The target is a peptidase C14 caspase domain-containing protein.

Target sequence: MKRSLHIGINDYPGTNSDLSGCVNDANDWLAALDARGFQTTLLVDGQATKSKMQETIATLIGETGRDDIGVITFSGHGTWVPDDNSDEPDGRDEALCPYDINEGHVLIDDELYELFCERKRGARIILISDSCHSGTVTRMADILPGTRTRSGLAQKIRFLAPEIFLKGDKERLVRARQVENMRAHAKIRAAAVLMAGCKDNEYSYDANFNGRPNGAFTFVALKALEQLPVNATYKEWLQKIRQSLPHVQYPQTPQLSGSYEQRCKWLVFSE

Starting nanobody, numbered sequentially along the chain: QVQLQESGGGLVQPGGSLRLSCAASGTGELSLYMGWYRQAPGKERELVASIIGDGLPDYAESVEGRFTISRDNVKNTLYLQMNSLKPEDTAMYYCRDETLESWGQGTQVTVSS

All structures and outcomes here are computed predictions, untested by experiment.

## Round 1: L32V

What is the predicted binding consequence of L32V?

Result: Decline. The nanobody's Leu32, in CDR1, rests against the target's Phe209, Ser244, His247 and Tyr250, and its backbone hydrogen-bonds to Gln249. Valine keeps that bond and the packing on His247 and Tyr250, but loses Phe209 and Ser244. It is shorter than leucine and branches nearer the backbone, so it probably cannot span the site. The starting sequence remains the working design.

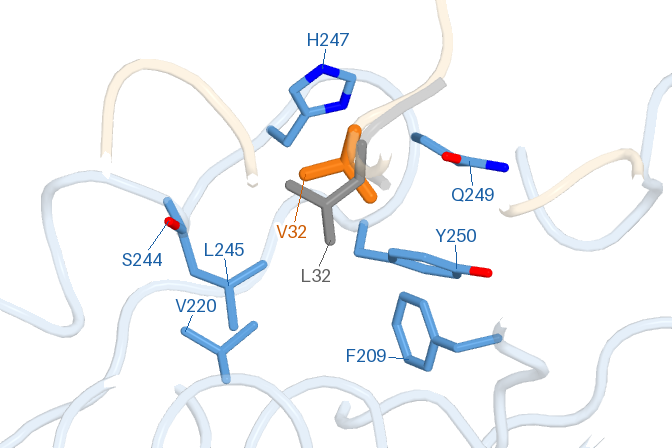
L32V near the target's Phe209, Ser244, His247 and Tyr250, with the old side chain gray, the new one orange and target residues blue. Only one of the repeated predictions is pictured each time, with dashes for its possible hydrogen bonds; the description keeps to bonds found in a majority of the models.

## Round 2: L56V

Tell me whether L56V affects how the nanobody binds the target.

Result: It seems to, as predicted binding weakens sharply. Leu56 in CDR2 lies along a helical surface formed by the target's Lys223, Ala224, Gln227 and Lys240. Of these, valine reaches only Lys223. The neighbouring binder residue Gly55 gains a backbone hydrogen bond to Lys240, but this apparently cannot replace the lost packing. Leu56 stays.

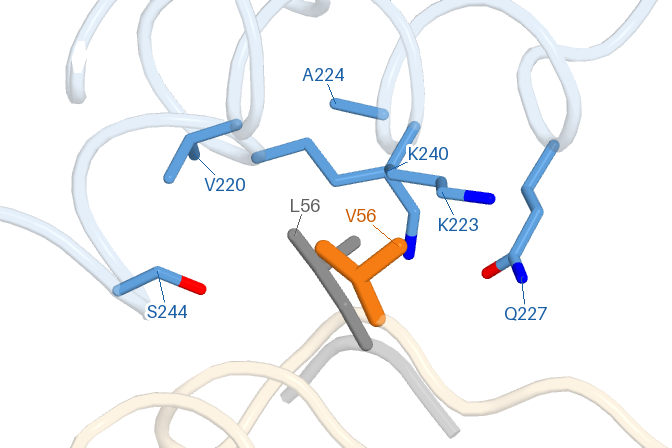
L56V beside the target's Lys223, Ala224, Gln227 and Lys240.

## Round 3: E29S and D54V

Assume E29S and D54V are introduced together. Is binding predicted to drop?

Result: No, it is predicted to rise. In CDR1, Glu29 grazes the target's Arg150 and Val248, while serine grazes only Val248. In CDR2, Asp54 brushes Gln243, and valine brushes both Gln243 and Ser244. Elsewhere, the binder's Glu101 stops packing on Asn210.

These small shifts do not explain the gain. Shedding acidic groups that form no salt bridge with the target may help, but neither mutation can be credited separately. Both enter the working design.

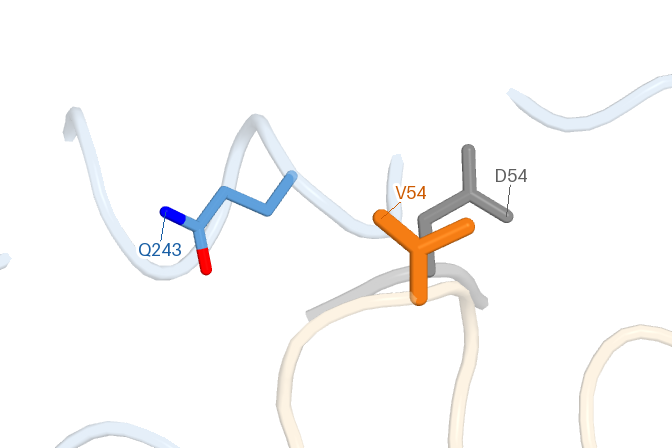
D54V next to the target's Gln243.

## Round 4: L30G and E98I

How does the variant with L30G and E98I compare with the working design in predicted affinity?

Result: It falls short. Leu30 in CDR1 makes only glancing contact with the target's His247, and glycine forms a backbone hydrogen bond to that residue. In CDR3, Glu98 has a backbone-to-backbone hydrogen bond with the target's Asn210, which gives way to packing when isoleucine replaces it. Losing that bond could be costly, as could the flexibility glycine brings to CDR1. The effects cannot be separated, and neither mutation is kept.

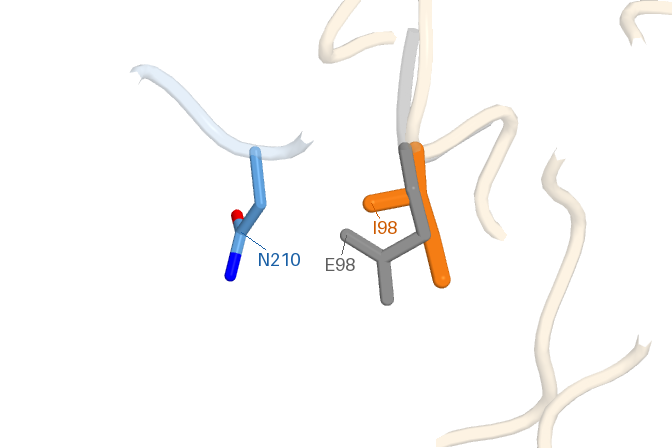
E98I next to the target's Asn210.

## Round 5: L32I

Can I order L32I without worrying about losing binding?

Result: No, binding is predicted to drop. Isoleucine packs against the target's Leu245, His247 and Tyr250 and keeps the backbone hydrogen bond to Gln249. It gives up leucine's contacts with Phe209 and Ser244, along with a backbone hydrogen bond to His247 present in the working design.

Isoleucine is the same size as leucine but, like valine, branches at the beta carbon. Both substitutes lose Phe209 and Ser244, which suggests that shape matters here beyond hydrophobicity. Leu32 stays.

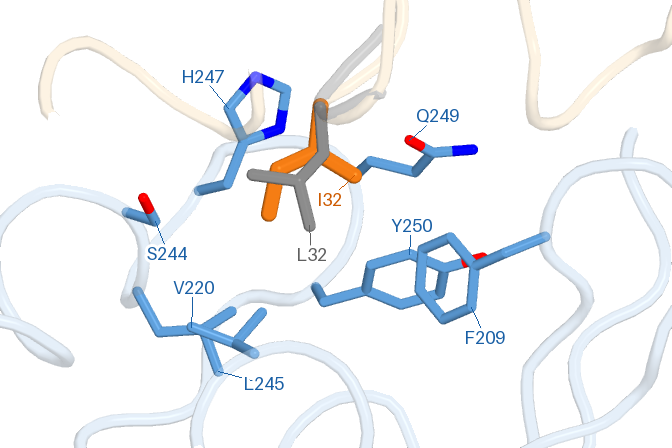
L32I among the target's Phe209, Ser244, Leu245, His247 and Tyr250.

## Round 6: E101Q

What verdict describes the predicted effect of E101Q on binding?

Result: None. Glu101 in CDR3 hydrogen-bonds to the backbone of the target's Gly211. Glutamine, similar in shape but uncharged, packs against Asn210 instead. The roughly even trade suggests that neither the negative charge nor that bond is essential. The working design keeps Glu101.

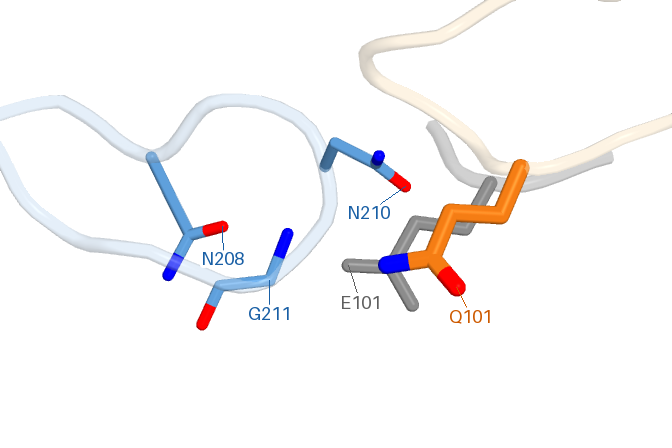
E101Q near the target's Asn208, Asn210 and Gly211.

## Round 7: L32T and D58Y

Do L32T and D58Y together affect how the nanobody binds?

Result: They seem to, with predicted binding falling steeply. The variant cannot be placed reliably on the target, so its new contacts are unknown. Threonine puts a small, polar, beta-branched side chain where Leu32 meets the target's Phe209, His247 and Tyr250. Tyrosine removes the charge that lets Asp58, in CDR2, form a salt bridge with the target's Lys223 in the working design. Either change could do harm, and both are discarded.

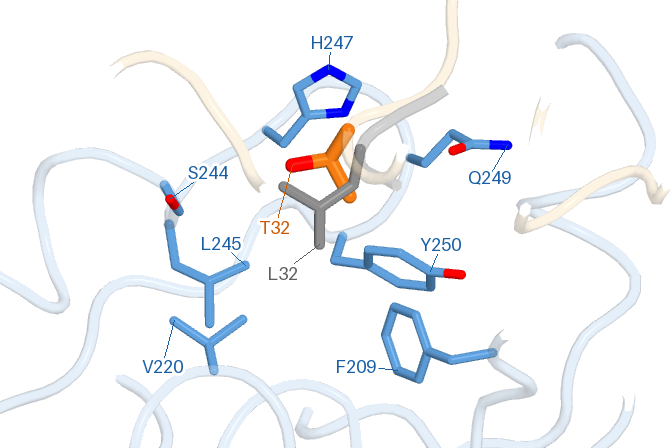
L32T with the target's Phe209, Ser244, His247, Gln249 and Tyr250.

## Round 8: L56H and L100M

Suppose L56H and L100M are both made. Is binding predicted to drop?

Result: Yes, it is predicted to drop a long way. Histidine at position 56 keeps leucine's packing on the target's Ala224 and Lys240, and adds hydrogen bonds to Gln227, Ser244 and the Lys240 backbone. It loses Lys223, however, and the salt bridge from the binder's Asp58 to that lysine disappears too. In CDR3, Leu100 rests on the target's Leu153, whereas methionine finds no stable contact.

The binder's Ile52 gains packing on Ser244, and its Arg71 a hydrogen bond to His247. The new polar contacts may simply be worth less than the lost packing and salt bridge, though the cost cannot be pinned on either mutation. The working design is unchanged.

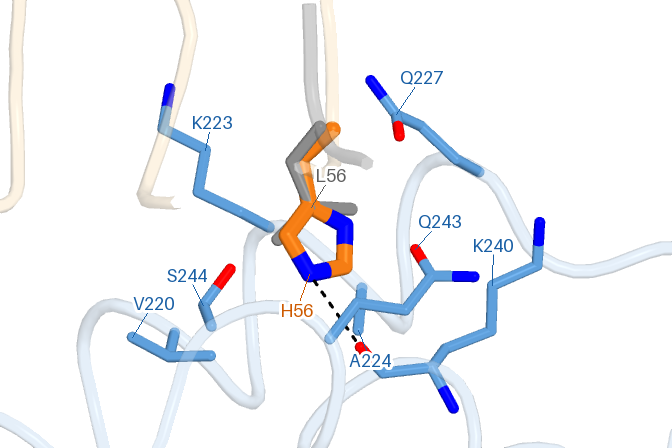
L56H among the target's Lys223, Ala224, Gln227, Lys240 and Ser244.

## Round 9: I52L and L56G

Where does the variant with I52L and L56G stand against the working design in predicted affinity?

Result: It falls far short, and no dependable bound arrangement emerges. In the working design, Ile52 in CDR2 packs on the target's Phe219 and Lys223 and makes a backbone hydrogen bond to Ser244, while Leu56 covers Lys223, Ala224 and Lys240. Glycine removes the latter side chain entirely. Since even valine is poorly tolerated there, L56G is a plausible cause, but the effect of I52L alone is unknown. Neither is carried forward.

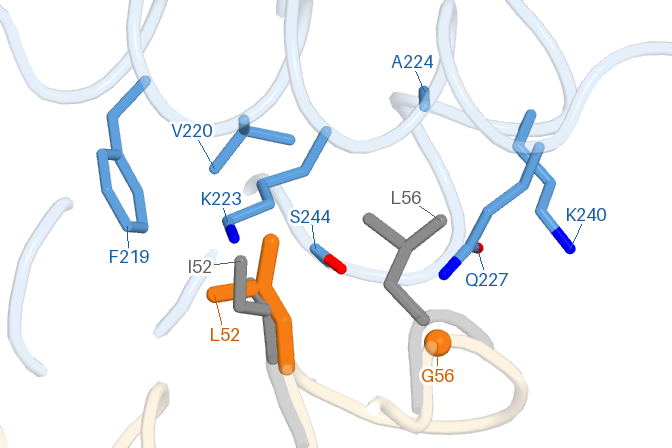
I52L and L56G near the target's Phe219, Lys223, Ala224, Lys240 and Ser244.

## Round 10: I52F

Could I order I52F and expect to keep binding?

Result: No, predicted binding drops heavily. The model no longer settles on a convincing complex. Phenylalanine is hydrophobic, like isoleucine, but its ring is larger and rigid. The space beside the target's Phe219 and Lys223 may be too tight for it, although there are no reliable new contacts to confirm this. Ile52 stays.

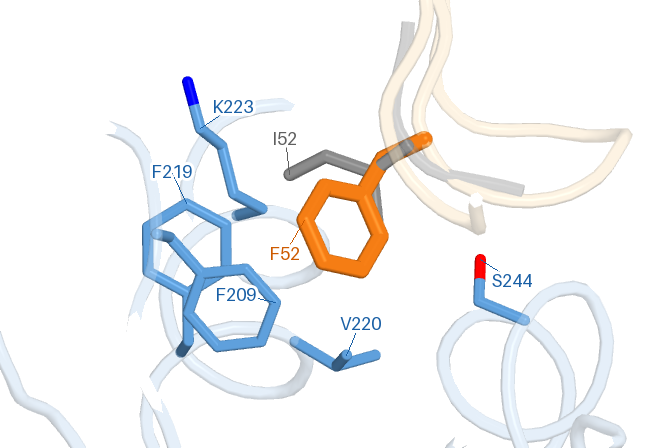
I52F near the target's Phe209, Phe219, Lys223 and Ser244.

## Round 11: L30F

Sum up the predicted binding consequence of L30F.

Result: Decline. Leucine and phenylalanine at this CDR1 position both merely skim the target's His247, so the contacts do not account for the loss. An effect on the loop's own shape is possible. The working design retains Leu30.

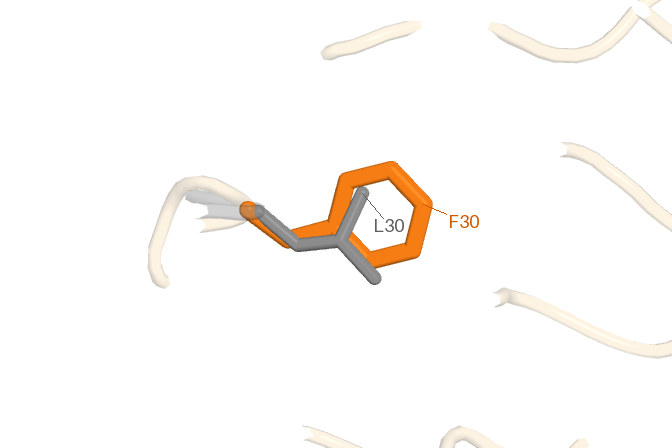
L30F, with no target residue close enough to be drawn.

## Round 12: E101L

Tell me whether E101L changes binding to the target.

Result: It seems to, as predicted binding improves. Leucine gives up glutamate's hydrogen bond to the backbone of the target's Gly211 and packs against Asn210. Glutamine makes the same exchange without benefit, so touching Asn210 is not enough. A nonpolar side chain may suit the spot because it can lie against the target's loop without stripping water from a polar group of its own. E101L joins the working design.

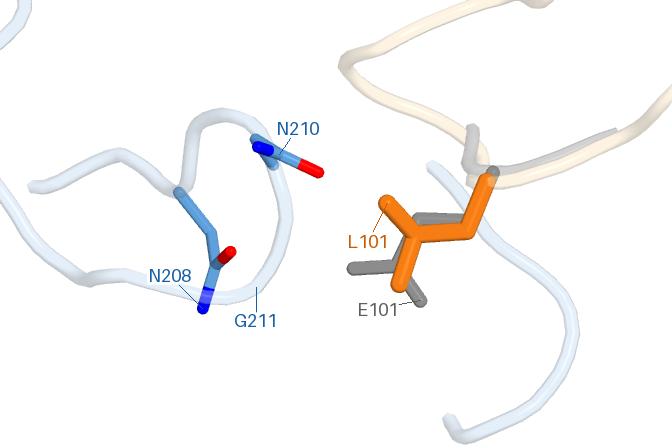
E101L near the target's Asn208, Asn210 and Gly211.

## Round 13: L101H

If L101H is introduced, is binding predicted to drop?

Result: Yes, it is predicted to drop substantially. Histidine still packs on the target's Asn210 and even restores a hydrogen bond to the Gly211 backbone, so the contacts alone do not explain the decline. With glutamate, glutamine and histidine all trailing leucine, the position appears to prefer an aliphatic side chain to a polar one. Leu101 stays.

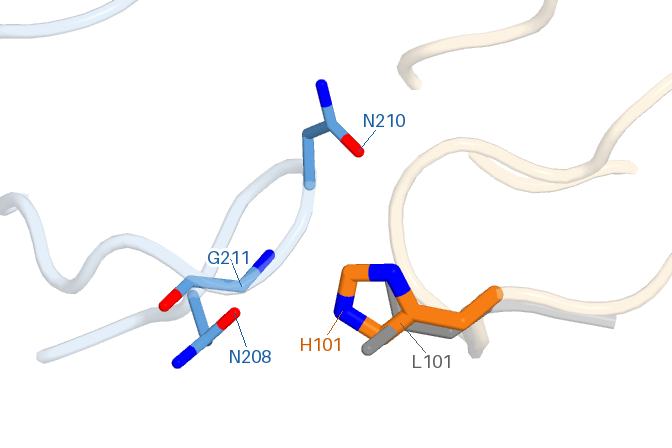
L101H near the target's Asn208, Asn210 and Gly211.

## Round 14: S31I and G53Y

How does the predicted affinity of the variant with S31I and G53Y compare with that of the working design?

Result: It is much lower. Ser31 in CDR1 hydrogen-bonds to the target's Gln249, while isoleucine, lacking a hydroxyl, only brushes Gln249 and His247. In CDR2, Gly53 hardly meets Ser244, whereas tyrosine packs on Ser244 and His247.

Elsewhere, the binder's Leu30 gains packing on Val248 and its Leu101 on Gly211, but Leu56 comes away from Lys223. The bulky tyrosine may shift the nanobody, or the missing hydrogen bond may matter more. Both mutations are set aside.

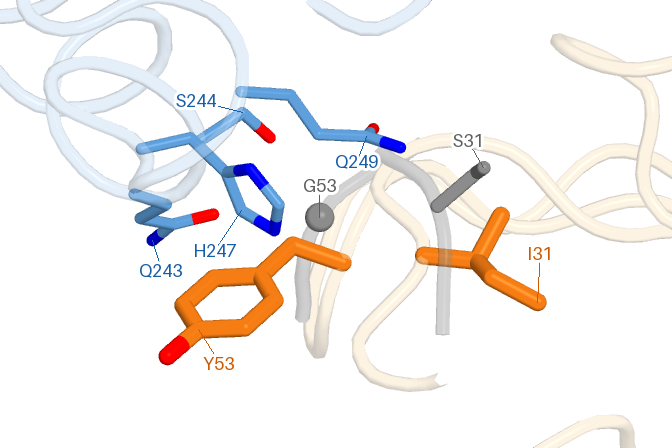
G53Y and S31I near the target's Gln243, Ser244, His247 and Gln249.

## Round 15: T99V

Can I order T99V without fear of losing binding?

Result: Yes, binding is predicted to improve. Thr99 in CDR3 sits loosely among the target's Leu153, Asn208, Phe209, Gln249 and Tyr250. Valine has nearly the same shape, with a methyl in place of the hydroxyl, and packs against Phe209. That nonpolar surface is probably a better match for the aromatic ring. T99V enters the working design.

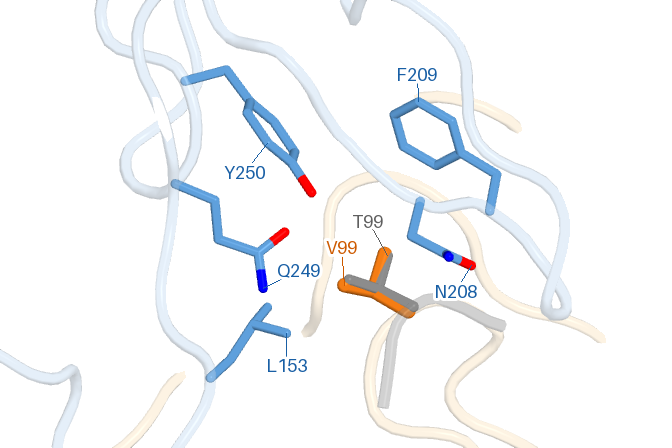
T99V among the target's Leu153, Asn208, Phe209, Gln249 and Tyr250.

## The resulting design

The best design carries E29S, D54V, T99V and E101L. It is predicted to bind far better than the starting nanobody, with a confidently modelled interface.

Final sequence: QVQLQESGGGLVQPGGSLRLSCAASGTGSLSLYMGWYRQAPGKERELVASIIGVGLPDYAESVEGRFTISRDNVKNTLYLQMNSLKPEDTAMYYCRDEVLLSWGQGTQVTVSS

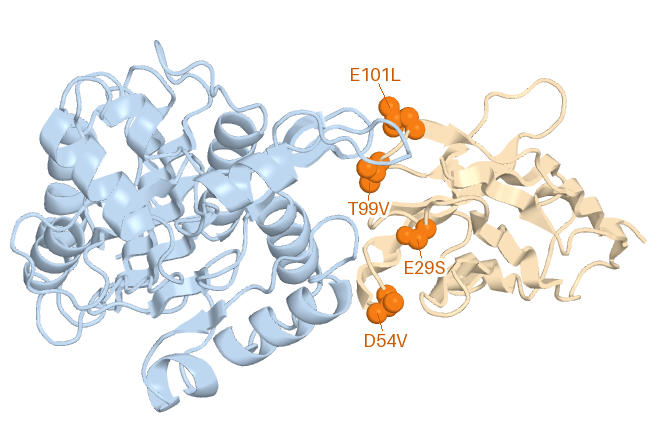
The final complex, with the target pale blue, the binder pale orange and the side chains that differ from the start as orange spheres.

## What this target wants

The predictions favor closely fitted aliphatic side chains. The binder's Leu32 spans the target's Phe209, Ser244, His247 and Tyr250, while Ile52 and Leu56 cover the helical surface around Phe219, Lys223, Ala224 and Lys240. In CDR3, valine is preferred at position 99, against Phe209, and leucine at 101, against Asn210. Tyr33, Val54 and Leu100 add further packing.

Modelled polar contacts surround this core, linking the binder's Thr27 to Arg150, Ser31 to Gln249, Asp58 to Lys223, and Arg96 and the Glu98 backbone to Asn210. They seem worth preserving, though none is tested alone.

The predictions disfavor beta-branched residues at binder position 32, a shorter side chain at 56, phenylalanine at 30 or 52, and histidine at 101. Added hydrogen bonds are a poor guide, since several variants gain them and are still predicted to bind more weakly.